A binder for this site on the DUF2384 domain-containing protein from Duganella had to reconcile two kinds of chemistry. Nonpolar and aromatic side chains on the target's helices and C-terminal tail offered surface to bury, but they lay among charges and backbone groups that are costly to remove from water without a partner.

The target sequence was: MCNDEDYRAARERTIKKMLNMCEWLTHDALVERIGQPWAEEAIVQWETEQRIFSIPSEDGKLYPRFQFDETMKPVLVIKDILALLAKDDSIAIAAWFIFKNGWIEKIVDGKIVSVAPMHALEDREAVLAAARNERGTHFA

The starting design, a minibinder of 79 residues, was: MEVKSVKILPPSGYKLYYVAEVDGKVYVLRVDLFGPPNTKKLFLYNPDDEDDLEEIKDKEEAKKIAKAILEFIEKKKSQ

Backbone model:
């Protein structure tokens, strides 16, 4: 198959890179970090309401730390982003947040640079605009 | 249509890029590594401005060219 092996190898390497680009919490680590008796119920509710997402791993679900605020509650804009992305593949969702996005720019040391959505969540308008622009003229 | 060459670039972010010469024109085929199966975009390289890529928005045209590019790579590897 044309480049099936190259495509799969690139995919595997990129997943490994992604796992090193931010902090990830196992379910148990997330429960411990919340540190409240209601933590397990809250996590289930937040996932059901699509206020957070997780990716599968050999150790169970992994939750990216960036989707929680300093009090370990979901960052409010995450739900709106997830609704706009409307992706079924959680790895694709994670990749969108973690890699630099050309629709999100900041000035750093006098230079315009692209920023990953996970680093721009405080700029609600910018990340929502980038999520809307994720739609395009893709073909299968 | 005649595919003369295809180069696979290292991944950039979560995207894989193929640069191809097809019927005297240079195209860039971009494939998302994640998401719905085989999510692709095709761009035409502007020979007068290498930073200027024109997206081929006609899906049937883009599919035809992309198929030729990918088949070229598959044929080359089977040799």
């Amino acid at each position: 198959m044309c480049n099936d092996e190259d495509y799969r190898a690139a995919r595997e390497r990129t997943i490994k890179k992604m796992l090193n680009m931010c902090e990830w919490l196992t379910h148990d680590a997330l429960v411990e970090r919340i540190g409240q008796p209601w933590a397990e119920e809250a996590i289930v509710q937040w996932e059901t309401e699509q206020r957070i997402f997780s990716i599968p791993s050999e150790d169970g679900k992994l939750y990216p730390r960036f989707q929680f605020d300093e009090t370990m509650k979901p960052v409010l804009v995450i739900k709106d982003i997830l609704a706009l992305l409307a992706k079924d593949d959680s790895i694709a969702i994670a990749a969108w947040f973690i890699f630099k996005n050309g629709w999100i720019e900041k000035i750093v040391d006098g230079k315009i640079v692209s920023v990953a959505p996970m680093h721009a969540l405080e700029d609600r308008e910018a990340v929502l605009a980038a999520a809307r622009n994720e739609r395009g003229t893709h073909f299968a | 249509m005649e595919v003369k060459s295809v180069k696979i670039l290292p991944p950039s972010g979560y995207k894989l890029y193929y640069v191809a010469e097809v019927d005297g024109k240079v195209y860039v085929l971009r494939v998302d590594l994640f998401g719905p199966p085989n999510t692709k975009k095709l761009f035409l390289y502007n020979p007068d401005d290498e930073d200027d890529l024109e997206e081929i928005k006609d899906k049937e045209e883009a599919k035809k060219i992309a198929k030729a590019i990918l088949e070229f790579i598959e044929k080359k590897k089977s040799q």

All structures and changes in binding described here came from computation, not experiment.

In the starting model, the binder's loop residues Leu33 and Phe34 lay against the target's helices, while its fourth strand and its helix held the tail around target Phe139. Each step mutated the working design, meaning the best found up to that point, and was compared with it.

The first step, Ile8Val + Thr39Glu, was predicted to diminish binding. Ile8 in the binder's first strand had grazed target Asp6, and loop residue Thr39 had rested against target His138. The variant could not be placed reliably on the target, and neither mutation could be singled out.

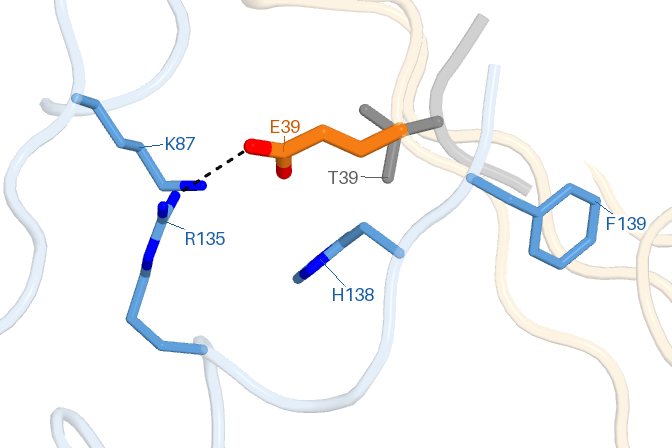
Thr39Glu is shown near target Arg135, His138 and Phe139, with the old side chain gray, the new one orange and target residues blue. Each close-up shows one of several predicted models, with close polar atoms joined by dashes; only those that persist from model to model count as bonds in the text.

Lys40Tyr, in the fourth strand, came out behind in the prediction. The lysine had lain against target Phe139 and shared a backbone hydrogen bond with it. No dependable complex emerged to show what the tyrosine did instead.

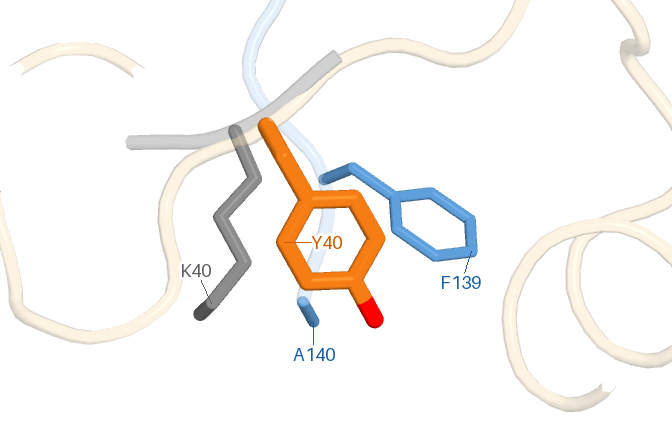
Lys40Tyr is shown beside target Phe139 and Ala140.

Ile8Asn was expected to hurt binding, and left the binder's position uncertain. The isoleucine's marginal contact with target Asp6 explained little, although asparagine generally suits a strand less well and may have unsettled the fold.

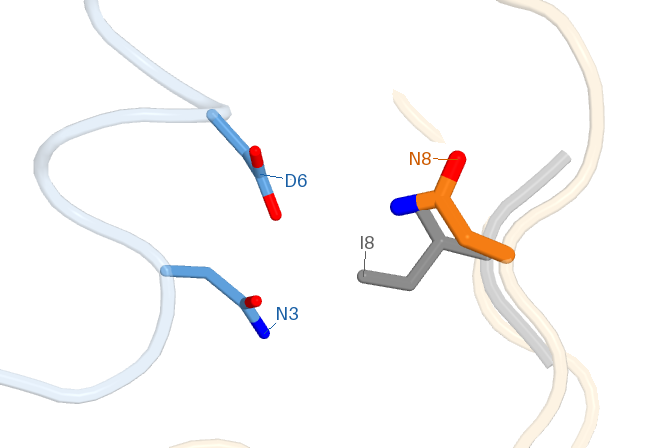
Ile8Asn is overlaid on the earlier design's pose, near target Asn3 and Asp6.

Phe34Val + Glu74Lys was predicted to boost binding and became the working design. The phenylalanine had spanned target Arg11, Thr14, Ile15, Ile91, Ala92 and Ala95, whereas valine kept only Ile91, Ala92 and Ala95. Position 74, in the binder's helix, had no stable contact before or after.

Elsewhere, binder Arg30 gained a salt bridge to target Glu134, and hydrogen bonds formed between the binder's Gly35 backbone and target Arg11, and between binder Lys41 and the target's Glu134 backbone. Some contacts with target Tyr7 and Cys2 were lost. The smaller side chain may have let the loop settle differently, but the two mutations were not tested separately.

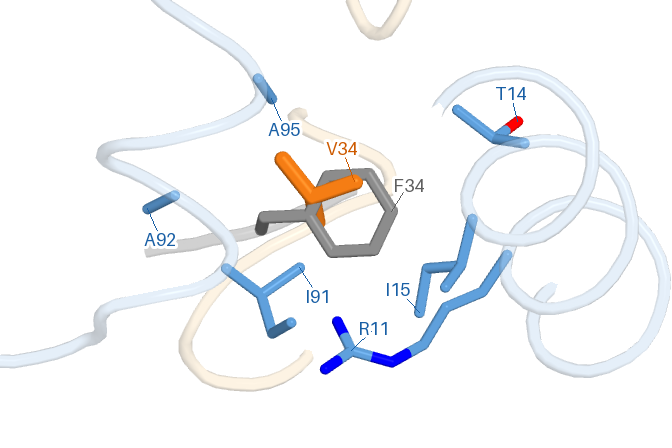
Phe34Val is shown among target Arg11, Thr14, Ile15, Ile91, Ala92 and Ala95.

With Arg30Leu, in the third strand, the design fell behind in the prediction. No reliable binding arrangement was found. Leucine cannot form the arginine's salt bridge to target Glu134, which suggested that this charge pair mattered.

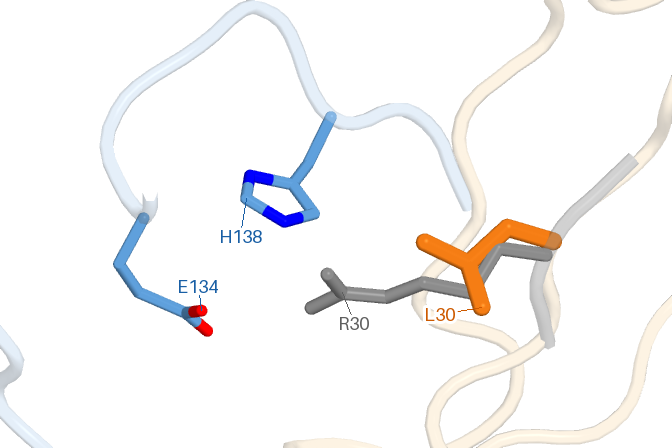
Arg30Leu is shown with target Glu134 and His138.

Lys41Arg, in the fourth strand, was expected to help and was carried forward. The residue's hydrogen bond moved from the backbone of target Glu134 to that of Asn133, and it stayed against target Gly136 and His138 while leaving Thr137. Binder Leu33 also gained contact with target Arg11. Arginine's longer reach and broad guanidinium group may have suited the backbone carbonyls at the end of the target helix.

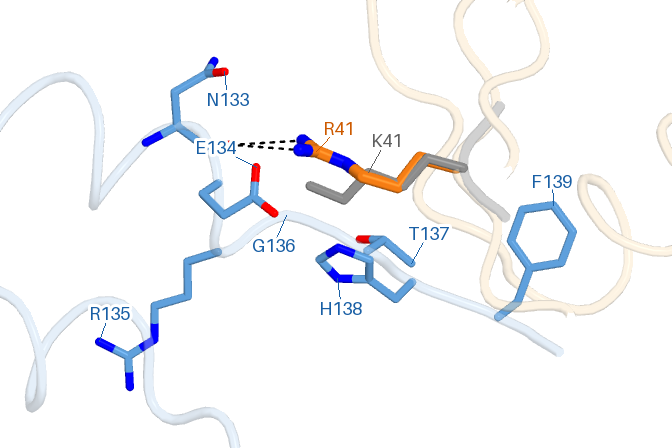
Lys41Arg is shown along target residues Asn133 to Phe139.

The prediction for Lys40Leu was diminished binding. Leucine still touched target Phe139, but lacked the lysine's hydrogen bonds to the backbone of target Phe139 and Ala140. The binder's Asn38 backbone also lost its bond to target Tyr7. Nonpolar contact alone apparently did not replace the polar pairing with the tail.

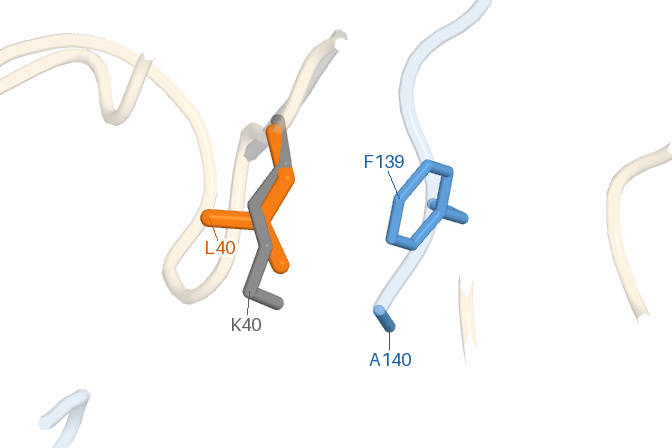
Lys40Leu is shown next to target Phe139 and Ala140.

Arg41Gln + Leu42His came out behind in the prediction. Both fourth-strand positions disengaged, the former from target Asn133, Gly136 and His138 and the latter from target Phe139. The binder shifted, bringing its Tyr17 against that phenylalanine. A looser hold on the tail was a plausible cause, though either mutation could have produced it.

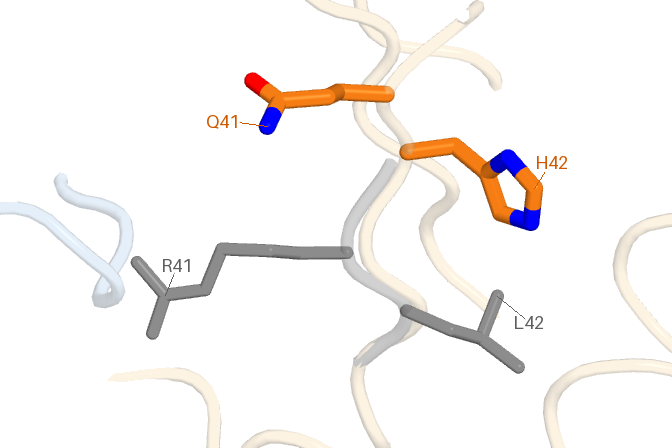
Arg41Gln + Leu42His is shown with the old binder overlaid on the new pose and no target residue near enough to draw.

Ser12Tyr was predicted to boost binding and joined the working design. Serine in this binder loop had made no lasting contact. Tyrosine lay against target Lys100 and Asn101 and formed hydrogen bonds to target Ser114 and the Gly102 backbone. A large ring tipped with a hydroxyl probably suited this polar patch by adding both buried surface and bonding partners.

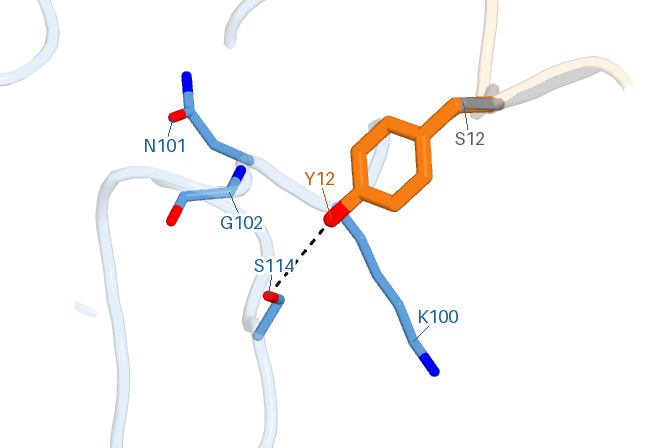
Ser12Tyr is shown with target Lys100, Asn101, Gly102 and Ser114.

Ile56Pro, in the loop preceding the binder's helix, was expected to hurt greatly. A faint contact with target Thr137 disappeared, and binder Tyr14, Leu33 and Val34 lost contacts with target Glu134, Arg11 and Ala92, respectively. Such scattered changes suggested that proline's constrained backbone had disturbed the binder's own structure.

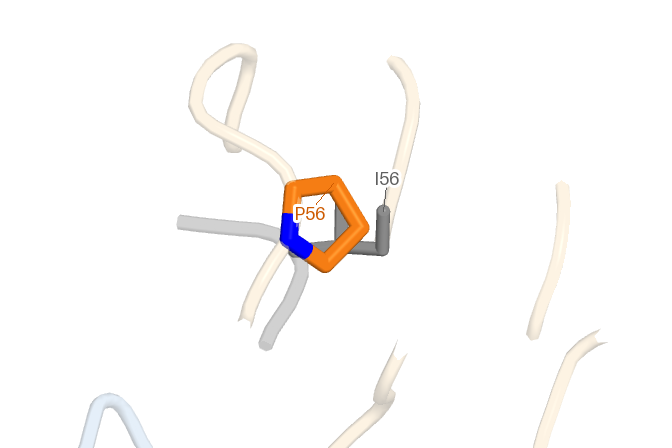
Ile56Pro is shown with no target residue close enough to appear.

Pro37Asp + Ala66Ile fell far behind in the prediction. The loop proline had brushed target Tyr7 and Arg11, and the helix alanine had sat against target Phe139. Neither replacement kept a stable contact, and the binder moved on the target. Isoleucine may have crowded the space for the target's ring, or aspartate may have altered the loop.

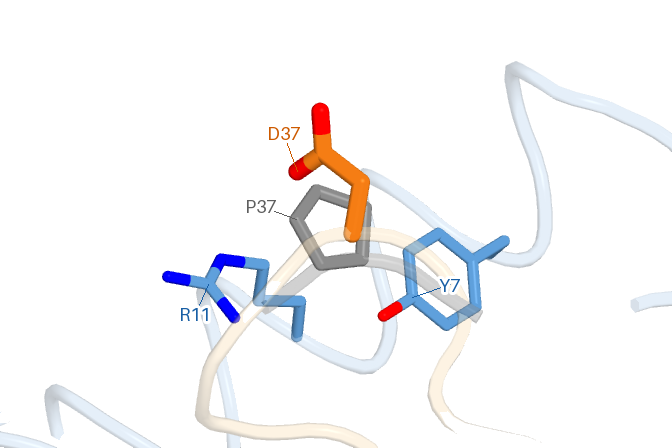
Pro37Asp is shown near target Tyr7 and Arg11.

Lys57Thr + Leu70Ile came out ahead in the prediction, and both mutations were kept. Binder loop position 57 only skimmed target Thr137 before and after, while helix position 70 had no persistent contact in either form. Binder Tyr14 lost a hydrogen bond to target Glu134. The contacts did not explain the gain.

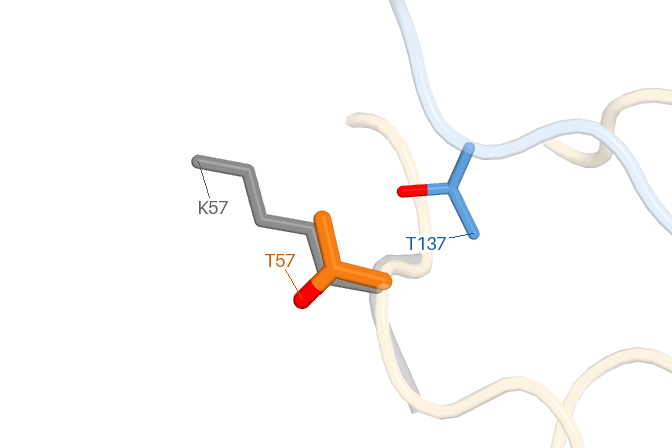
Lys57Thr is shown beside target Thr137.

Arg30Leu, applied to this newer working design, was predicted to diminish binding sharply. Its salt bridge to target Glu134 vanished, and binder Leu33 lost contact with target Ala10, Arg11 and Thr14. Binder Lys15 paired with the glutamate instead, but a charge supplied from that position apparently did not compensate.

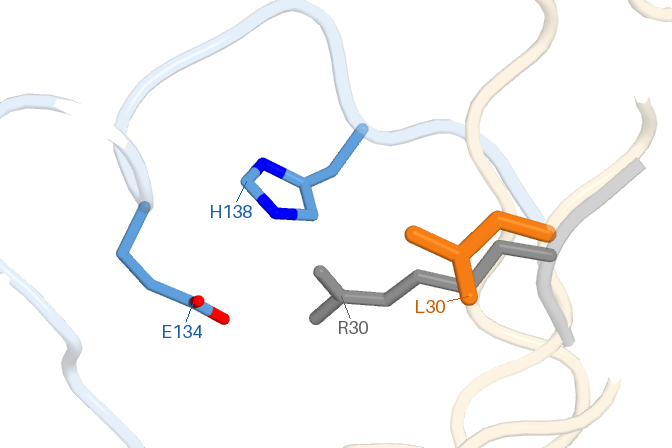
Arg30Leu is shown near target Glu134 and His138.

Lys77Gln left predicted binding essentially unchanged and was not adopted. Near the end of the binder's helix, lysine had grazed target Met1, and glutamine made similarly light contact with target Met1, Cys2 and Asn3. Binder Tyr12 lost contact with target Asn101. The positive charge at this edge seemed dispensable.

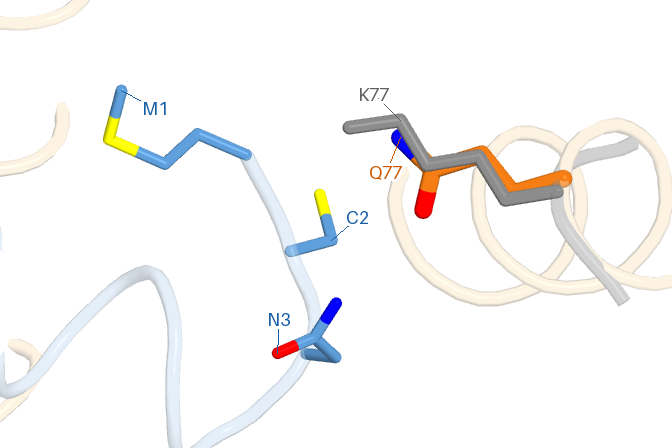
Lys77Gln is shown with target Met1, Cys2 and Asn3.

When Lys40Tyr was tried again, it came out far behind in the prediction. Tyrosine touched target Thr137, His138 and Phe139, but its backbone hydrogen bond went to Thr137 in place of Phe139. Binder Arg41 and Leu42 lost target His138 and Phe139, respectively. As with leucine here, the original backbone pairing was gone, suggesting that the tail's alignment mattered more than added side-chain contact.

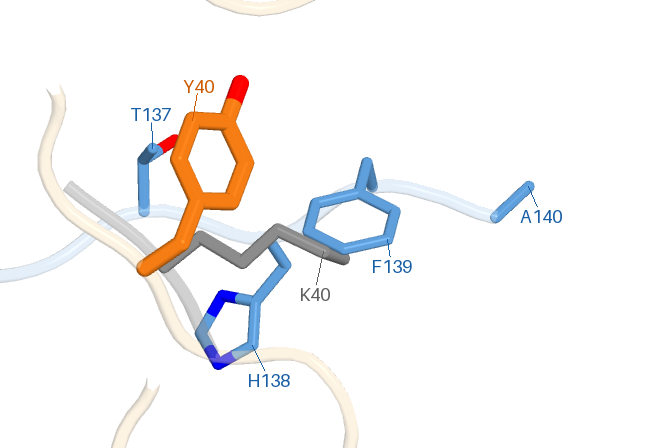
Lys40Tyr is shown along target Thr137, His138, Phe139 and Ala140.

Val34Phe + Lys74Glu, which restored two starting residues, was expected to hurt considerably. Phenylalanine regained its broad contact with the target's helices, and position 74 lost a slight touch on target Cys2. Meanwhile, binder Tyr12 lost its interactions with target Lys100, Asn101 and Gly102. The bulky ring may have prevented both binder loops from seating together, although the charge reversal could also have contributed.

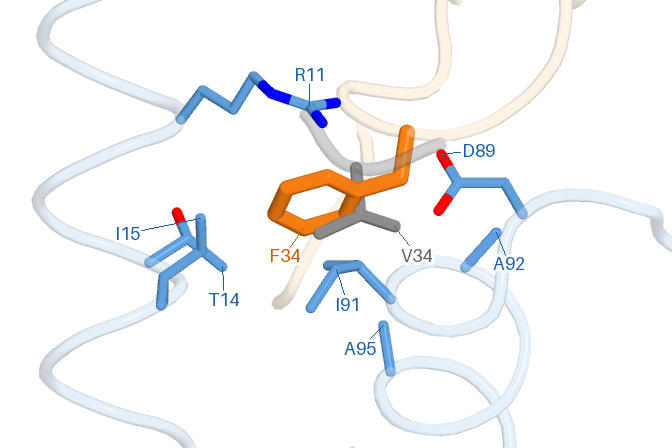
Val34Phe is shown among target Arg11, Thr14, Ile15, Asp89, Ile91, Ala92 and Ala95.

Leu33Ile was predicted to diminish binding. This loop position retained target Tyr7, Ala10 and Thr14 but lost Arg11, and binder Tyr12 lost target Asn101. Since the two side chains are isomers, the difference probably lay in shape, with isoleucine branching closer to the backbone.

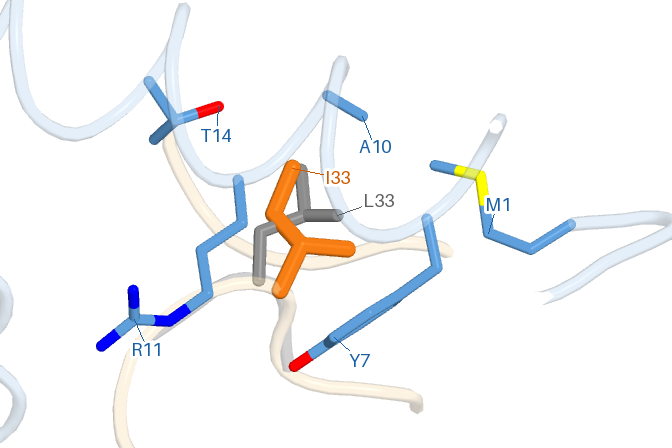
Leu33Ile is shown with target Tyr7, Ala10, Arg11 and Thr14.

The prediction placed Arg30Glu + Lys59Arg far behind. Binder position 30 lost its salt bridge to target Glu134, which again paired with binder Lys15. In the binder's helix, Arg59 kept the lysine's contact with target Thr137 and its bond to the His138 backbone, but lost Phe139. The earlier leucine results made the loss of Arg30 a likely contributor, without excluding the second mutation.

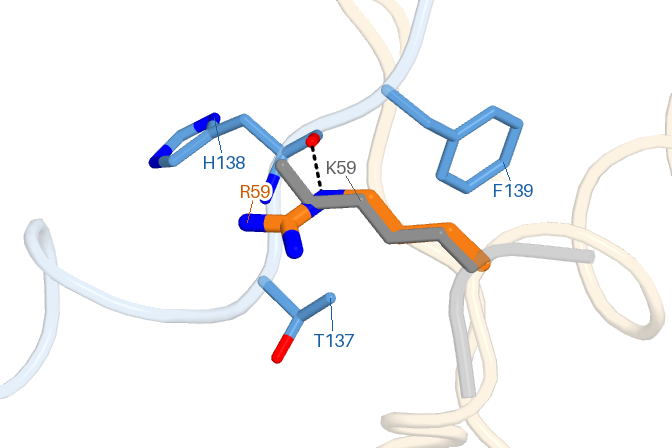
Lys59Arg is shown beside target Thr137, His138 and Phe139.

Asp32Ser + Val34Gly was expected to hurt severely, and yielded no trustworthy model of the complex. Asp32, in the binder's third strand, had bonded through its backbone to target Tyr7 while lying near the like charge of target Glu134. Binder Val34 had covered target Ile91 and Ala95. Any relief of repulsion may have been outweighed by glycine's flexibility and lack of a side chain, but the effects could not be separated.

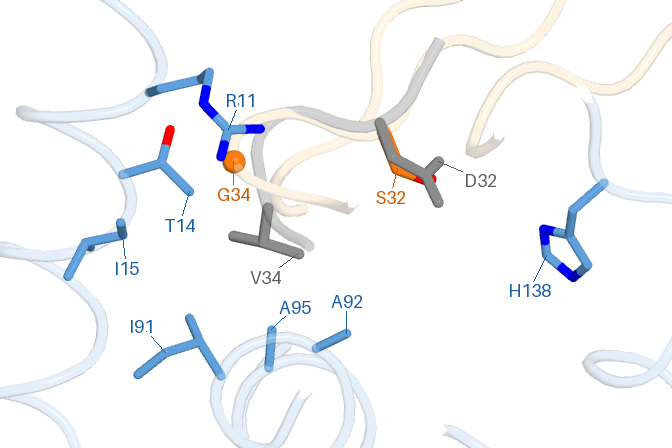
Asp32Ser + Val34Gly is overlaid on the earlier design's pose, near target Arg11, Thr14, Ile91, Ala95 and His138.

The best design overall carried Ser12Tyr + Phe34Val + Lys41Arg + Lys57Thr + Leu70Ile + Glu74Lys. It came out far ahead of the starting design in the prediction, with a confidently modelled interface.

Its sequence was: MEVKSVKILPPYGYKLYYVAEVDGKVYVLRVDLVGPPNTKRLFLYNPDDEDDLEEITDKEEAKKIAKAIIEFIKKKKSQ

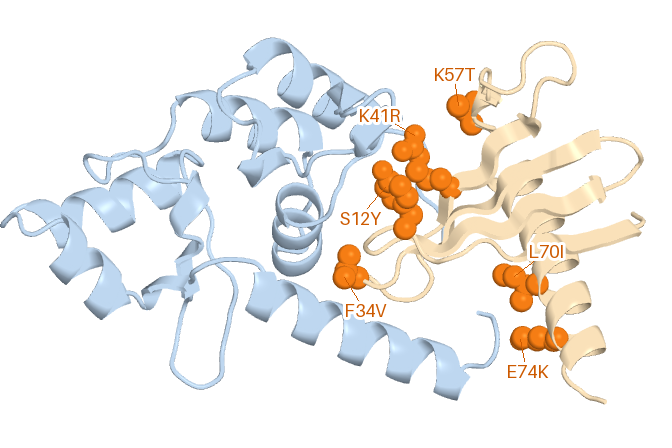
The whole final complex is shown with the target pale blue, the binder pale orange and the side chains that differ from the start as orange spheres.

Taken together, the predictions favored a binder that held the target's tail in a particular alignment. Binder Lys40 paired with the backbone of target Phe139, while binder Leu42, Lys59, Ala62, Lys63 and Ala66 surrounded that residue. Arginine was preferred at binder position 30, opposite target Glu134, and at position 41, where it reached the backbone of target Asn133. Against the target's helices, the favored designs placed leucine at binder position 33 and a compact nonpolar valine at 34, although the latter position was never varied alone. Aromatic residues completed the interface, with binder Tyr14 against target Ala95, Trp96 and Phe99, and binder Tyr12 offering a ring and hydrogen bonds to the polar patch around target Gly102 and Ser114.

The predictions disfavored removing the positive charge at binder position 30, replacing Lys40 with leucine or tyrosine, changing the branching at 33, and introducing asparagine at 8 or proline at 56, even though those two positions scarcely met the target. On the weaker evidence of paired mutations, they also argued against phenylalanine or glycine at binder position 34, and against histidine at 42 or isoleucine at 66, beside the target's Phe139.